# Antibody recognition of a basic surface on a LuxR-family regulator

A surface rich in lysine and arginine poses a mixed chemical problem: these side chains end in charges that are costly to remove from water, yet their long stems can pack against nonpolar groups. The site considered here, on a LuxR-family transcriptional regulator from Bacillota, is largely helical and sets such residues among small polar side chains and a tryptophan.

The target sequence is: MPSGAAPVPFSLPPGVAEKLTPREREVLELMLEWLDDAEIAKRLYISIGTAKTHRWNIYRKLGVSNLRELLAKLGR

The starting antibody Fv is: VH: QVQLQQWGAGLLKPSETLSLTCAVYGVSLSDYFLYWIRQPPGKGLEWIGEILDDGTTNYNPSLKSRVTISVDTSKNQFSLKLSSVTAADTAVYYCARESTDDDEDGFVYIDIWGQGTMVTVSS VL: DIQMTQSPSSLSASVGDRVTITCRASQSIDDLLNWYQQKPGKAPKLLIYAASKLQSGVPSRFSGSGSGTDFTLTISSLQPEDFATYYCQQNDGPPITFGQGTKLEIK

Predicted complex (target, then binder):
């Protein structure tokens, strides 16, 4: 029933959401949809460098080095 | 005005532990990453590592085994310890604060630096 | 690690000259490059971020350009206070790394 439920807010472990800016949360959502930096840049109308910066900031703030570690931290 | 002021012992013997402290004035620690960076005499800059106010750290792999960066939010301070020093660790050590341009772009840079501490490890 | 190579290592120039310093990354870093100025005995000072964006309070004679692997810092008309060492710094991935510096001296 993933698409049939009321929109469930993107659920983050306690403390994670508070560390991220609103833009970083948008980027994180797109990362979880498996978009790469170029696709994120197009979706958000930003440069690829900016998209990479947001991804990097997310990783640093959460103490992970890559998407696999990020998914594990988020219980996904 | 945001300012960083740093202190610590500047003369060490080999095998001792370097210990430096940096105080942040004008803002809370919690906004951005806080860095330690060093510069050997006459040479370029080397990033040592970074810390957030929740204790999350990232270290340069070249130094990771000897480095500890810590934060004390009650004092608005963060610190560096580098163990087992040798003459190769002689450098000016800077604390620094990461900043971003207007929130939407997220570009990061280092806009505020401490005054630097010359650390000499005797031979 | 991403290596940053600056050219030239040192440069002599006169007040009023146009000066160009280059920086090359060992791999594409898109526009994730910053430029710093350092005077003797002082901490570095940010000049340019995101390859081309001028930091607040930095004179407009400074400009940056480039993307990918090749970047340029230009001083359009050199002033006495511009004699310093200049560093590029990549922010694409850890560890963040700096170029070895370009020392700009008075001729």

Numbering runs sequentially along each chain and follows no antibody scheme. Antibody residues are marked heavy-chain or light-chain, and all others belong to the target. Every structure, and the effect of every replacement, is computed rather than measured.

In the starting model, heavy-chain Glu50 and Glu98 form salt bridges with Arg60, while heavy-chain Phe33 lies against Arg60 and Lys61. Heavy-chain Asp54 pairs with Lys19, heavy-chain Glu104 with Arg23, and light-chain Asp30 and Asp92 with Lys52. Each design is made from, and compared with, the best one so far, called the parent sequence.

## The surroundings of Arg60 and the third heavy-chain loop

Heavy-chain F33L/G106D is strongly disfavored by the calculation. In the parent sequence, heavy-chain Phe33 covers Arg60 and Lys61, and heavy-chain Gly106 grazes Thr53, His54 and Asn57. The variant cannot be placed reliably on the target. Loss of the aromatic ring or crowding by the aspartate could be responsible.

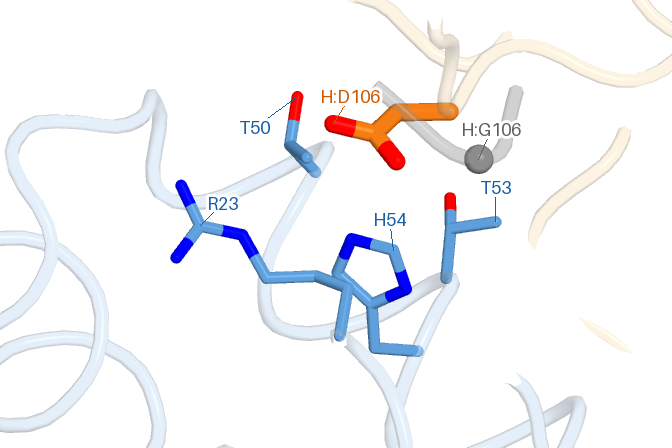
Heavy-chain G106D is laid onto the parent pose near target Arg23, Thr50, Thr53 and His54, with the old side chain gray, the new one orange and target residues blue. The close-ups each come from a single predicted structure, whose polar contacts are dashed; the text counts only contacts that most of the models share.

Heavy-chain N58W with light-chain D31N leaves the prediction essentially unchanged. Where heavy-chain Asn58 only brushes Arg60, the tryptophan hydrogen-bonds to its backbone and spreads over Arg60, Gly63, Val64 and Ser65. Light-chain position 31 stays marginal, near Gly49. The broader contact brings no net gain, and neither replacement is kept.

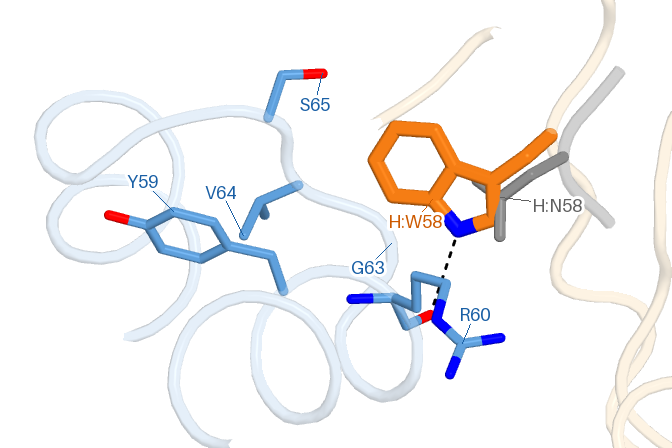
Heavy-chain N58W is shown with target Tyr59, Arg60, Gly63, Val64 and Ser65.

For heavy-chain Y35D/E104Y, the predicted effect is neutral. The first replacement removes a faint contact with Arg60. The second trades the Arg23 salt bridge for packing and preserves the backbone hydrogen bond to His54, suggesting that this charge pair is dispensable. The parent sequence stands.

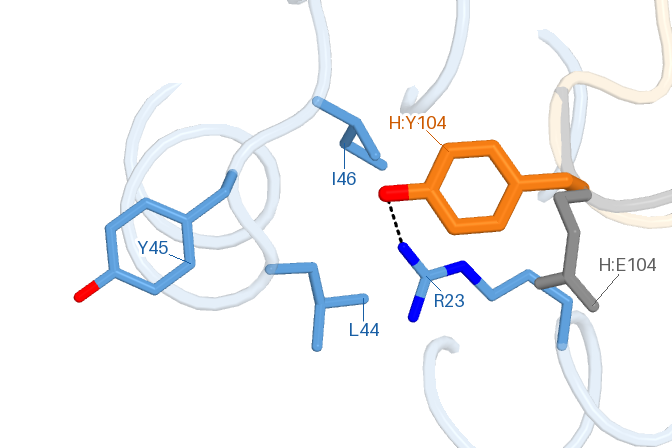
Heavy-chain E104Y appears beside target Arg23, Leu44, Tyr45 and Ile46.

Heavy-chain F33D/Y35D is far less likely to bind, by the model. No dependable complex emerges once both rings near Arg60 are gone. Since heavy-chain Y35D is tolerated in the preceding design, suspicion falls on heavy-chain F33D: an acid apparently cannot substitute for aromatic packing on Arg60 and Lys61, despite its complementary charge.

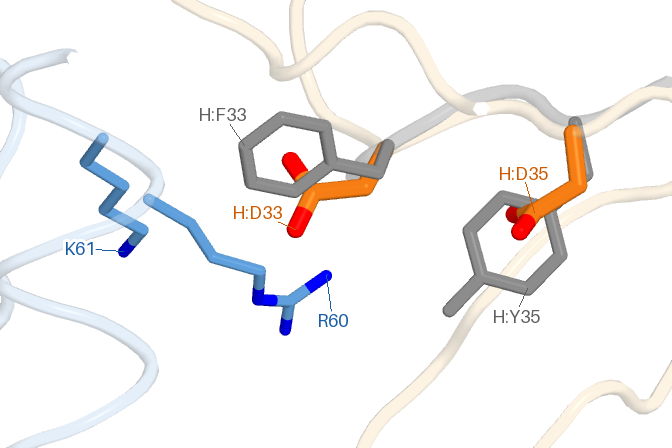
Heavy-chain F33D/Y35D is superimposed on the parent pose beside target Arg60 and Lys61.

The calculation is indifferent to heavy-chain G106E with light-chain P94L. The glutamate's backbone hydrogen-bonds to Thr53, which the glycine only skims, and the leucine extends the proline's Trp56 contact to Arg60. Heavy-chain Leu52 also reaches Arg60. Nothing is carried forward, but tolerance of an acid at heavy-chain position 106 again hints that losing heavy-chain Phe33 hurts the first design.

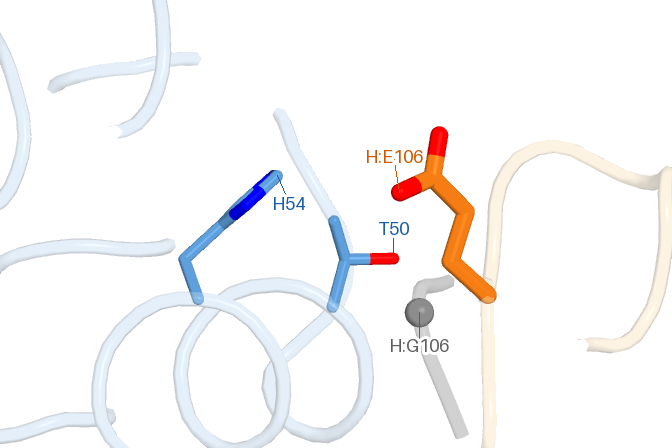
Heavy-chain G106E is shown near target Thr50 and His54, with the parent binder laid onto the new pose.

Heavy-chain E104Q/F107L is about as likely to bind as the parent sequence, by the model, and is not retained. Glutamine gives up the Arg23 salt bridge but keeps the backbone bond to His54. Leucine loses the phenylalanine's packing on Thr50 and scarcely reaches Thr53. New hydrogen bonds, from heavy-chain Thr56 to Lys19 and from the heavy-chain Gly106 backbone to Asn57, may compensate.

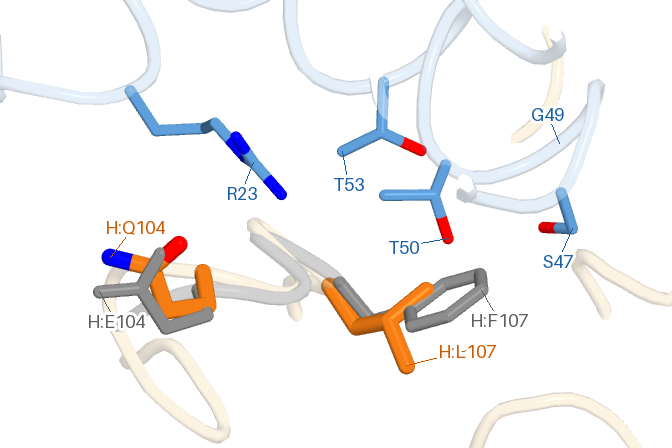
Heavy-chain E104Q/F107L is drawn with target Arg23, Ser47, Gly49, Thr50 and Thr53.

## The flanks at Lys19, Trp56 and Lys52

With heavy-chain L52W/D105S, the predicted effect is positive, and this design becomes the parent sequence. The leucine rests on Lys61 alone, whereas the tryptophan spans Lys19 and Lys61. The serine loses the aspartate's backbone bond to His54. Elsewhere, hydrogen bonds join heavy-chain Thr56 to Lys19, heavy-chain Asn58 to the Arg60 backbone, and the heavy-chain Gly106 backbone to Asn57. A broad indole suits lysine stems and plausibly helps, although neither replacement is tested alone.

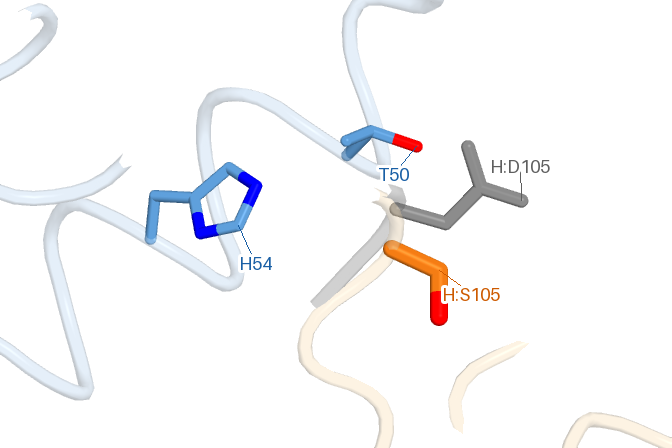
Heavy-chain D105S is shown next to target Thr50 and His54.

Light-chain G93E is favored by the calculation and joins the parent sequence. The glycine has no persistent target contact, but the glutamate lies against Trp56, and the neighboring light-chain Asp92 gains a backbone hydrogen bond to the same residue. The benefit belongs to this single replacement and probably reflects packing or loop shape, since no new salt bridge appears.

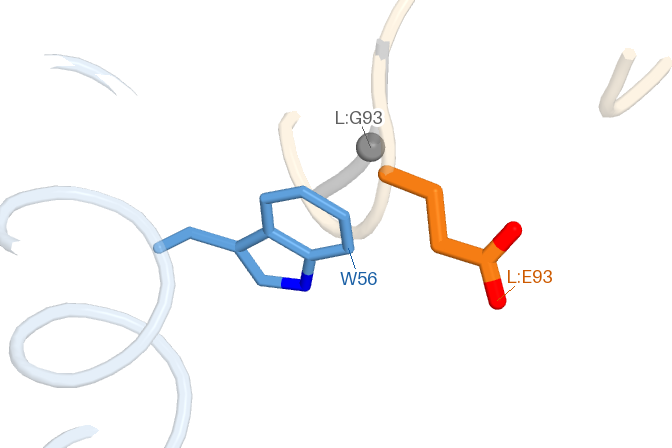
Light-chain G93E is shown with target Trp56.

Heavy-chain T56Y/V108L has a strongly negative predicted effect. The tyrosine abandons the threonine's hydrogen bond to Lys19 for contact with Gly63, while the leucine meets Thr53 instead of grazing Asn57 and Arg60. Heavy-chain Phe33 loses Lys61, heavy-chain Trp52 loses Lys19, and heavy-chain Asn58 loses its bond to Arg60. The added bulk seems to displace neighboring contacts, and the design is set aside.

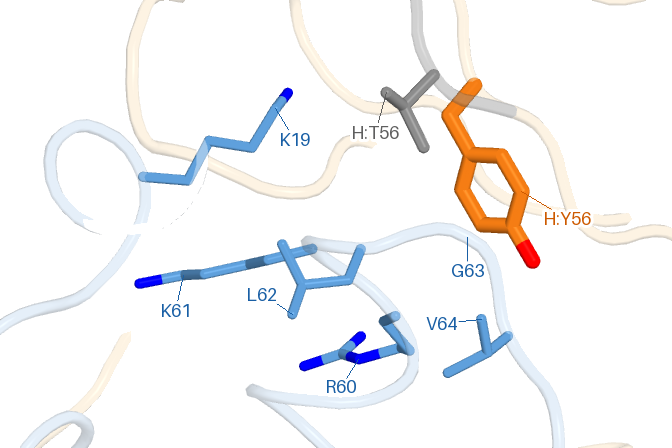
Heavy-chain T56Y appears with target Lys19 and the stretch from Arg60 to Val64.

Combining heavy-chain L34W with light-chain D92L gives a design more likely to bind, by the model, and both replacements are carried forward. The leucine packs against Lys52, surrendering the aspartate's salt bridge there and its backbone bond to Trp56, while light-chain Pro94 gains contact with Arg60. Heavy-chain position 34 has no lasting target contact before or after, so any effect there is presumably indirect. The contacts do not settle which replacement helps.

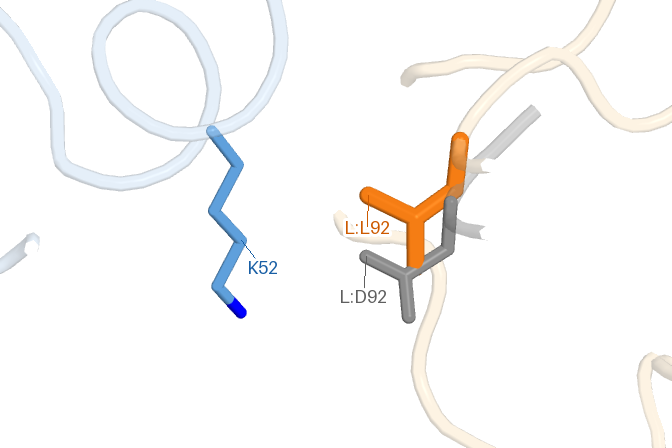
Light-chain D92L is drawn beside target Lys52.

## The charge pairs and their neighbors

The calculation strongly disfavors heavy-chain E50W/E98Y. Both glutamates pair with Arg60 in the parent sequence, and with aromatic rings in their place the model finds no trustworthy arrangement. The arginine may be left without countercharge, the rings may not fit, or both.

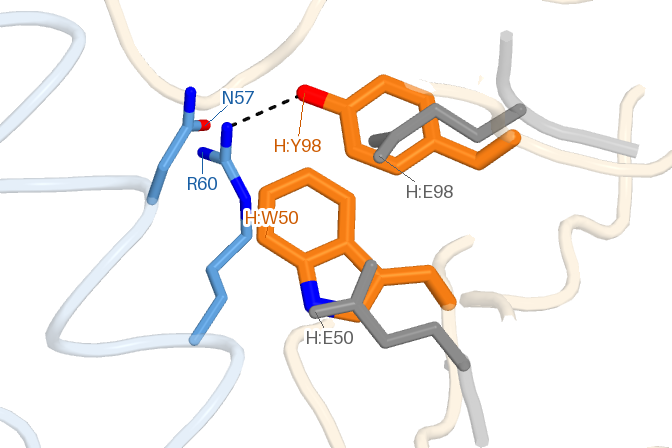
Heavy-chain E50W/E98Y is shown with target Asn57 and Arg60.

For heavy-chain T56D with light-chain P94Y, the predicted effect is sharply negative. The aspartate turns a hydrogen bond to Lys19 into a salt bridge, the tyrosine retains the proline's contacts with Trp56 and Arg60, and light-chain Asn91 and Ile96 reach Trp56. However, heavy-chain Trp52 leaves Lys19, heavy-chain Asn58 releases the Arg60 backbone, and light-chain Glu93 leaves Trp56. The same heavy-chain losses accompany T56Y/V108L, suggesting that this arrangement matters more than an added charge pair.

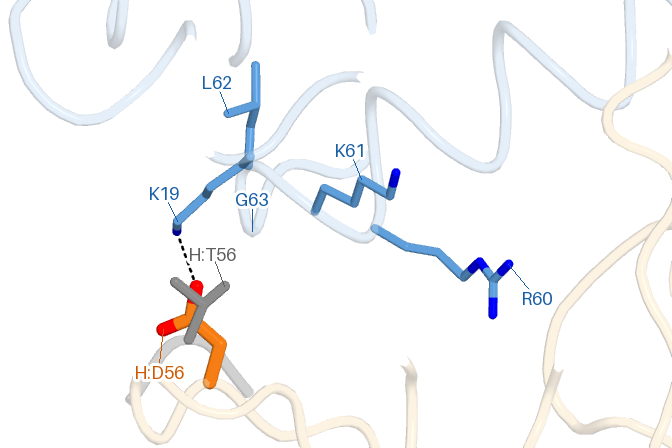
Heavy-chain T56D appears among target Lys19, Arg60, Lys61, Leu62 and Gly63.

Heavy-chain E98V with light-chain L32I is much less likely to bind, by the model, and its position on the target is uncertain. Light-chain Leu32 only skirts Gly49 and Thr53 in the parent sequence, whereas heavy-chain Glu98 pairs with Arg60. Loss of that carboxylate is the likelier cause, though it is not isolated.

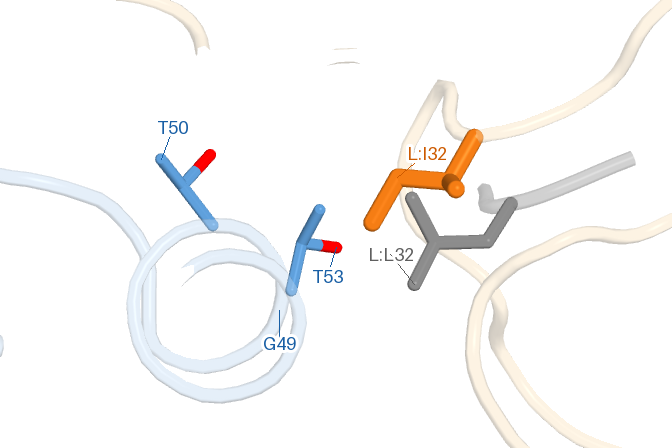
Light-chain L32I is shown near target Gly49, Thr50 and Thr53.

Heavy-chain F33Q/S105N is heavily disfavored by the calculation, which yields no reliable complex. The serine has only glancing contact with Thr50, Thr53 and His54, so removal of the ring from Arg60 and Lys61 is the more plausible explanation, as with leucine and aspartate at that position.

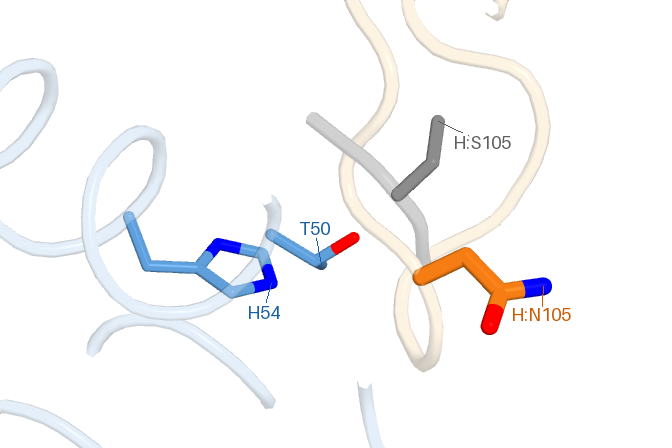
Heavy-chain S105N is drawn with target Thr50 and His54.

The predicted effect of heavy-chain E104W/V108W is negative, and the parent sequence is retained. The first tryptophan exchanges the Arg23 salt bridge for packing on Pro22 and Arg23, keeping the backbone bond to His54; the second presses on Asn57, which valine hardly reaches. New contacts form at Gly49 and Thr50, but heavy-chain Gly106 loses its bond to Asn57 and light-chain Asp30 its salt bridge to Lys52. The large rings may shift how the antibody sits.

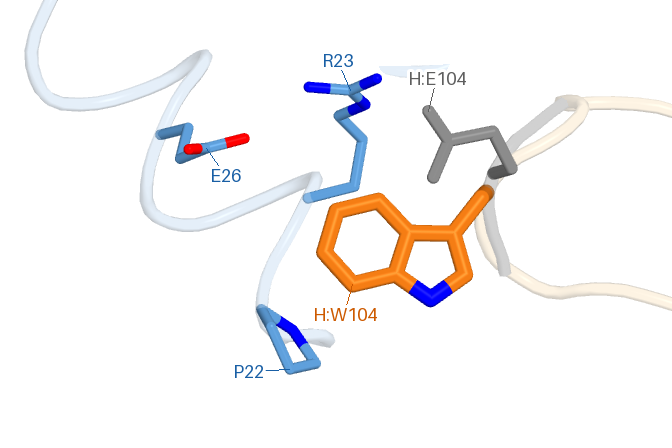
Heavy-chain E104W is shown beside target Pro22, Arg23 and Glu26.

## The interface as a whole

The best design carries heavy-chain L34W/L52W/D105S and light-chain D92L/G93E. The calculation favors it by a wide margin over the start and predicts its interface with confidence.

Its sequence is: VH: QVQLQQWGAGLLKPSETLSLTCAVYGVSLSDYFWYWIRQPPGKGLEWIGEIWDDGTTNYNPSLKSRVTISVDTSKNQFSLKLSSVTAADTAVYYCARESTDDDESGFVYIDIWGQGTMVTVSS VL: DIQMTQSPSSLSASVGDRVTITCRASQSIDDLLNWYQQKPGKAPKLLIYAASKLQSGVPSRFSGSGSGTDFTLTISSLQPEDFATYYCQQNLEPPITFGQGTKLEIK

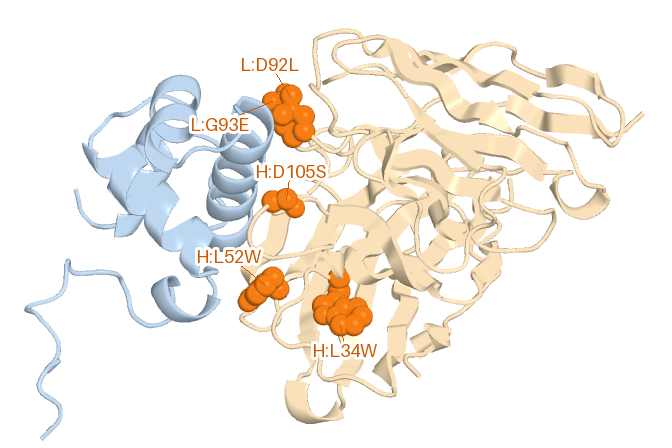
The final complex shows the target in pale blue, the binder in pale orange and the side chains that differ from the start as orange spheres.

The predictions favor a binder organized around Arg60, with carboxylates at heavy-chain positions 50 and 98 and the heavy-chain Phe33 ring across Arg60 and Lys61. Toward Lys19, they favor a large aromatic at heavy-chain position 52 alongside the small, polar heavy-chain Thr56; the acidic heavy-chain Asp54 also pairs there but is never varied. On the light-chain side, the preferred combination sets Asp30 and nonpolar Leu92 against target Lys52, and Glu93 and compact Pro94 against target Trp56. Heavy-chain position 104 appears more permissive, since its backbone bond to His54 survives every side chain tried.

The changes to avoid, by the model, are removing the ring or the acids around Arg60 and adding bulk or charge that dislodges established contacts, as in the designs altering heavy-chain positions 56 and 108. Most of these preferences are inferred from paired replacements, but together they suggest that this basic surface calls for negative charge at particular places and well-fitted packing around them.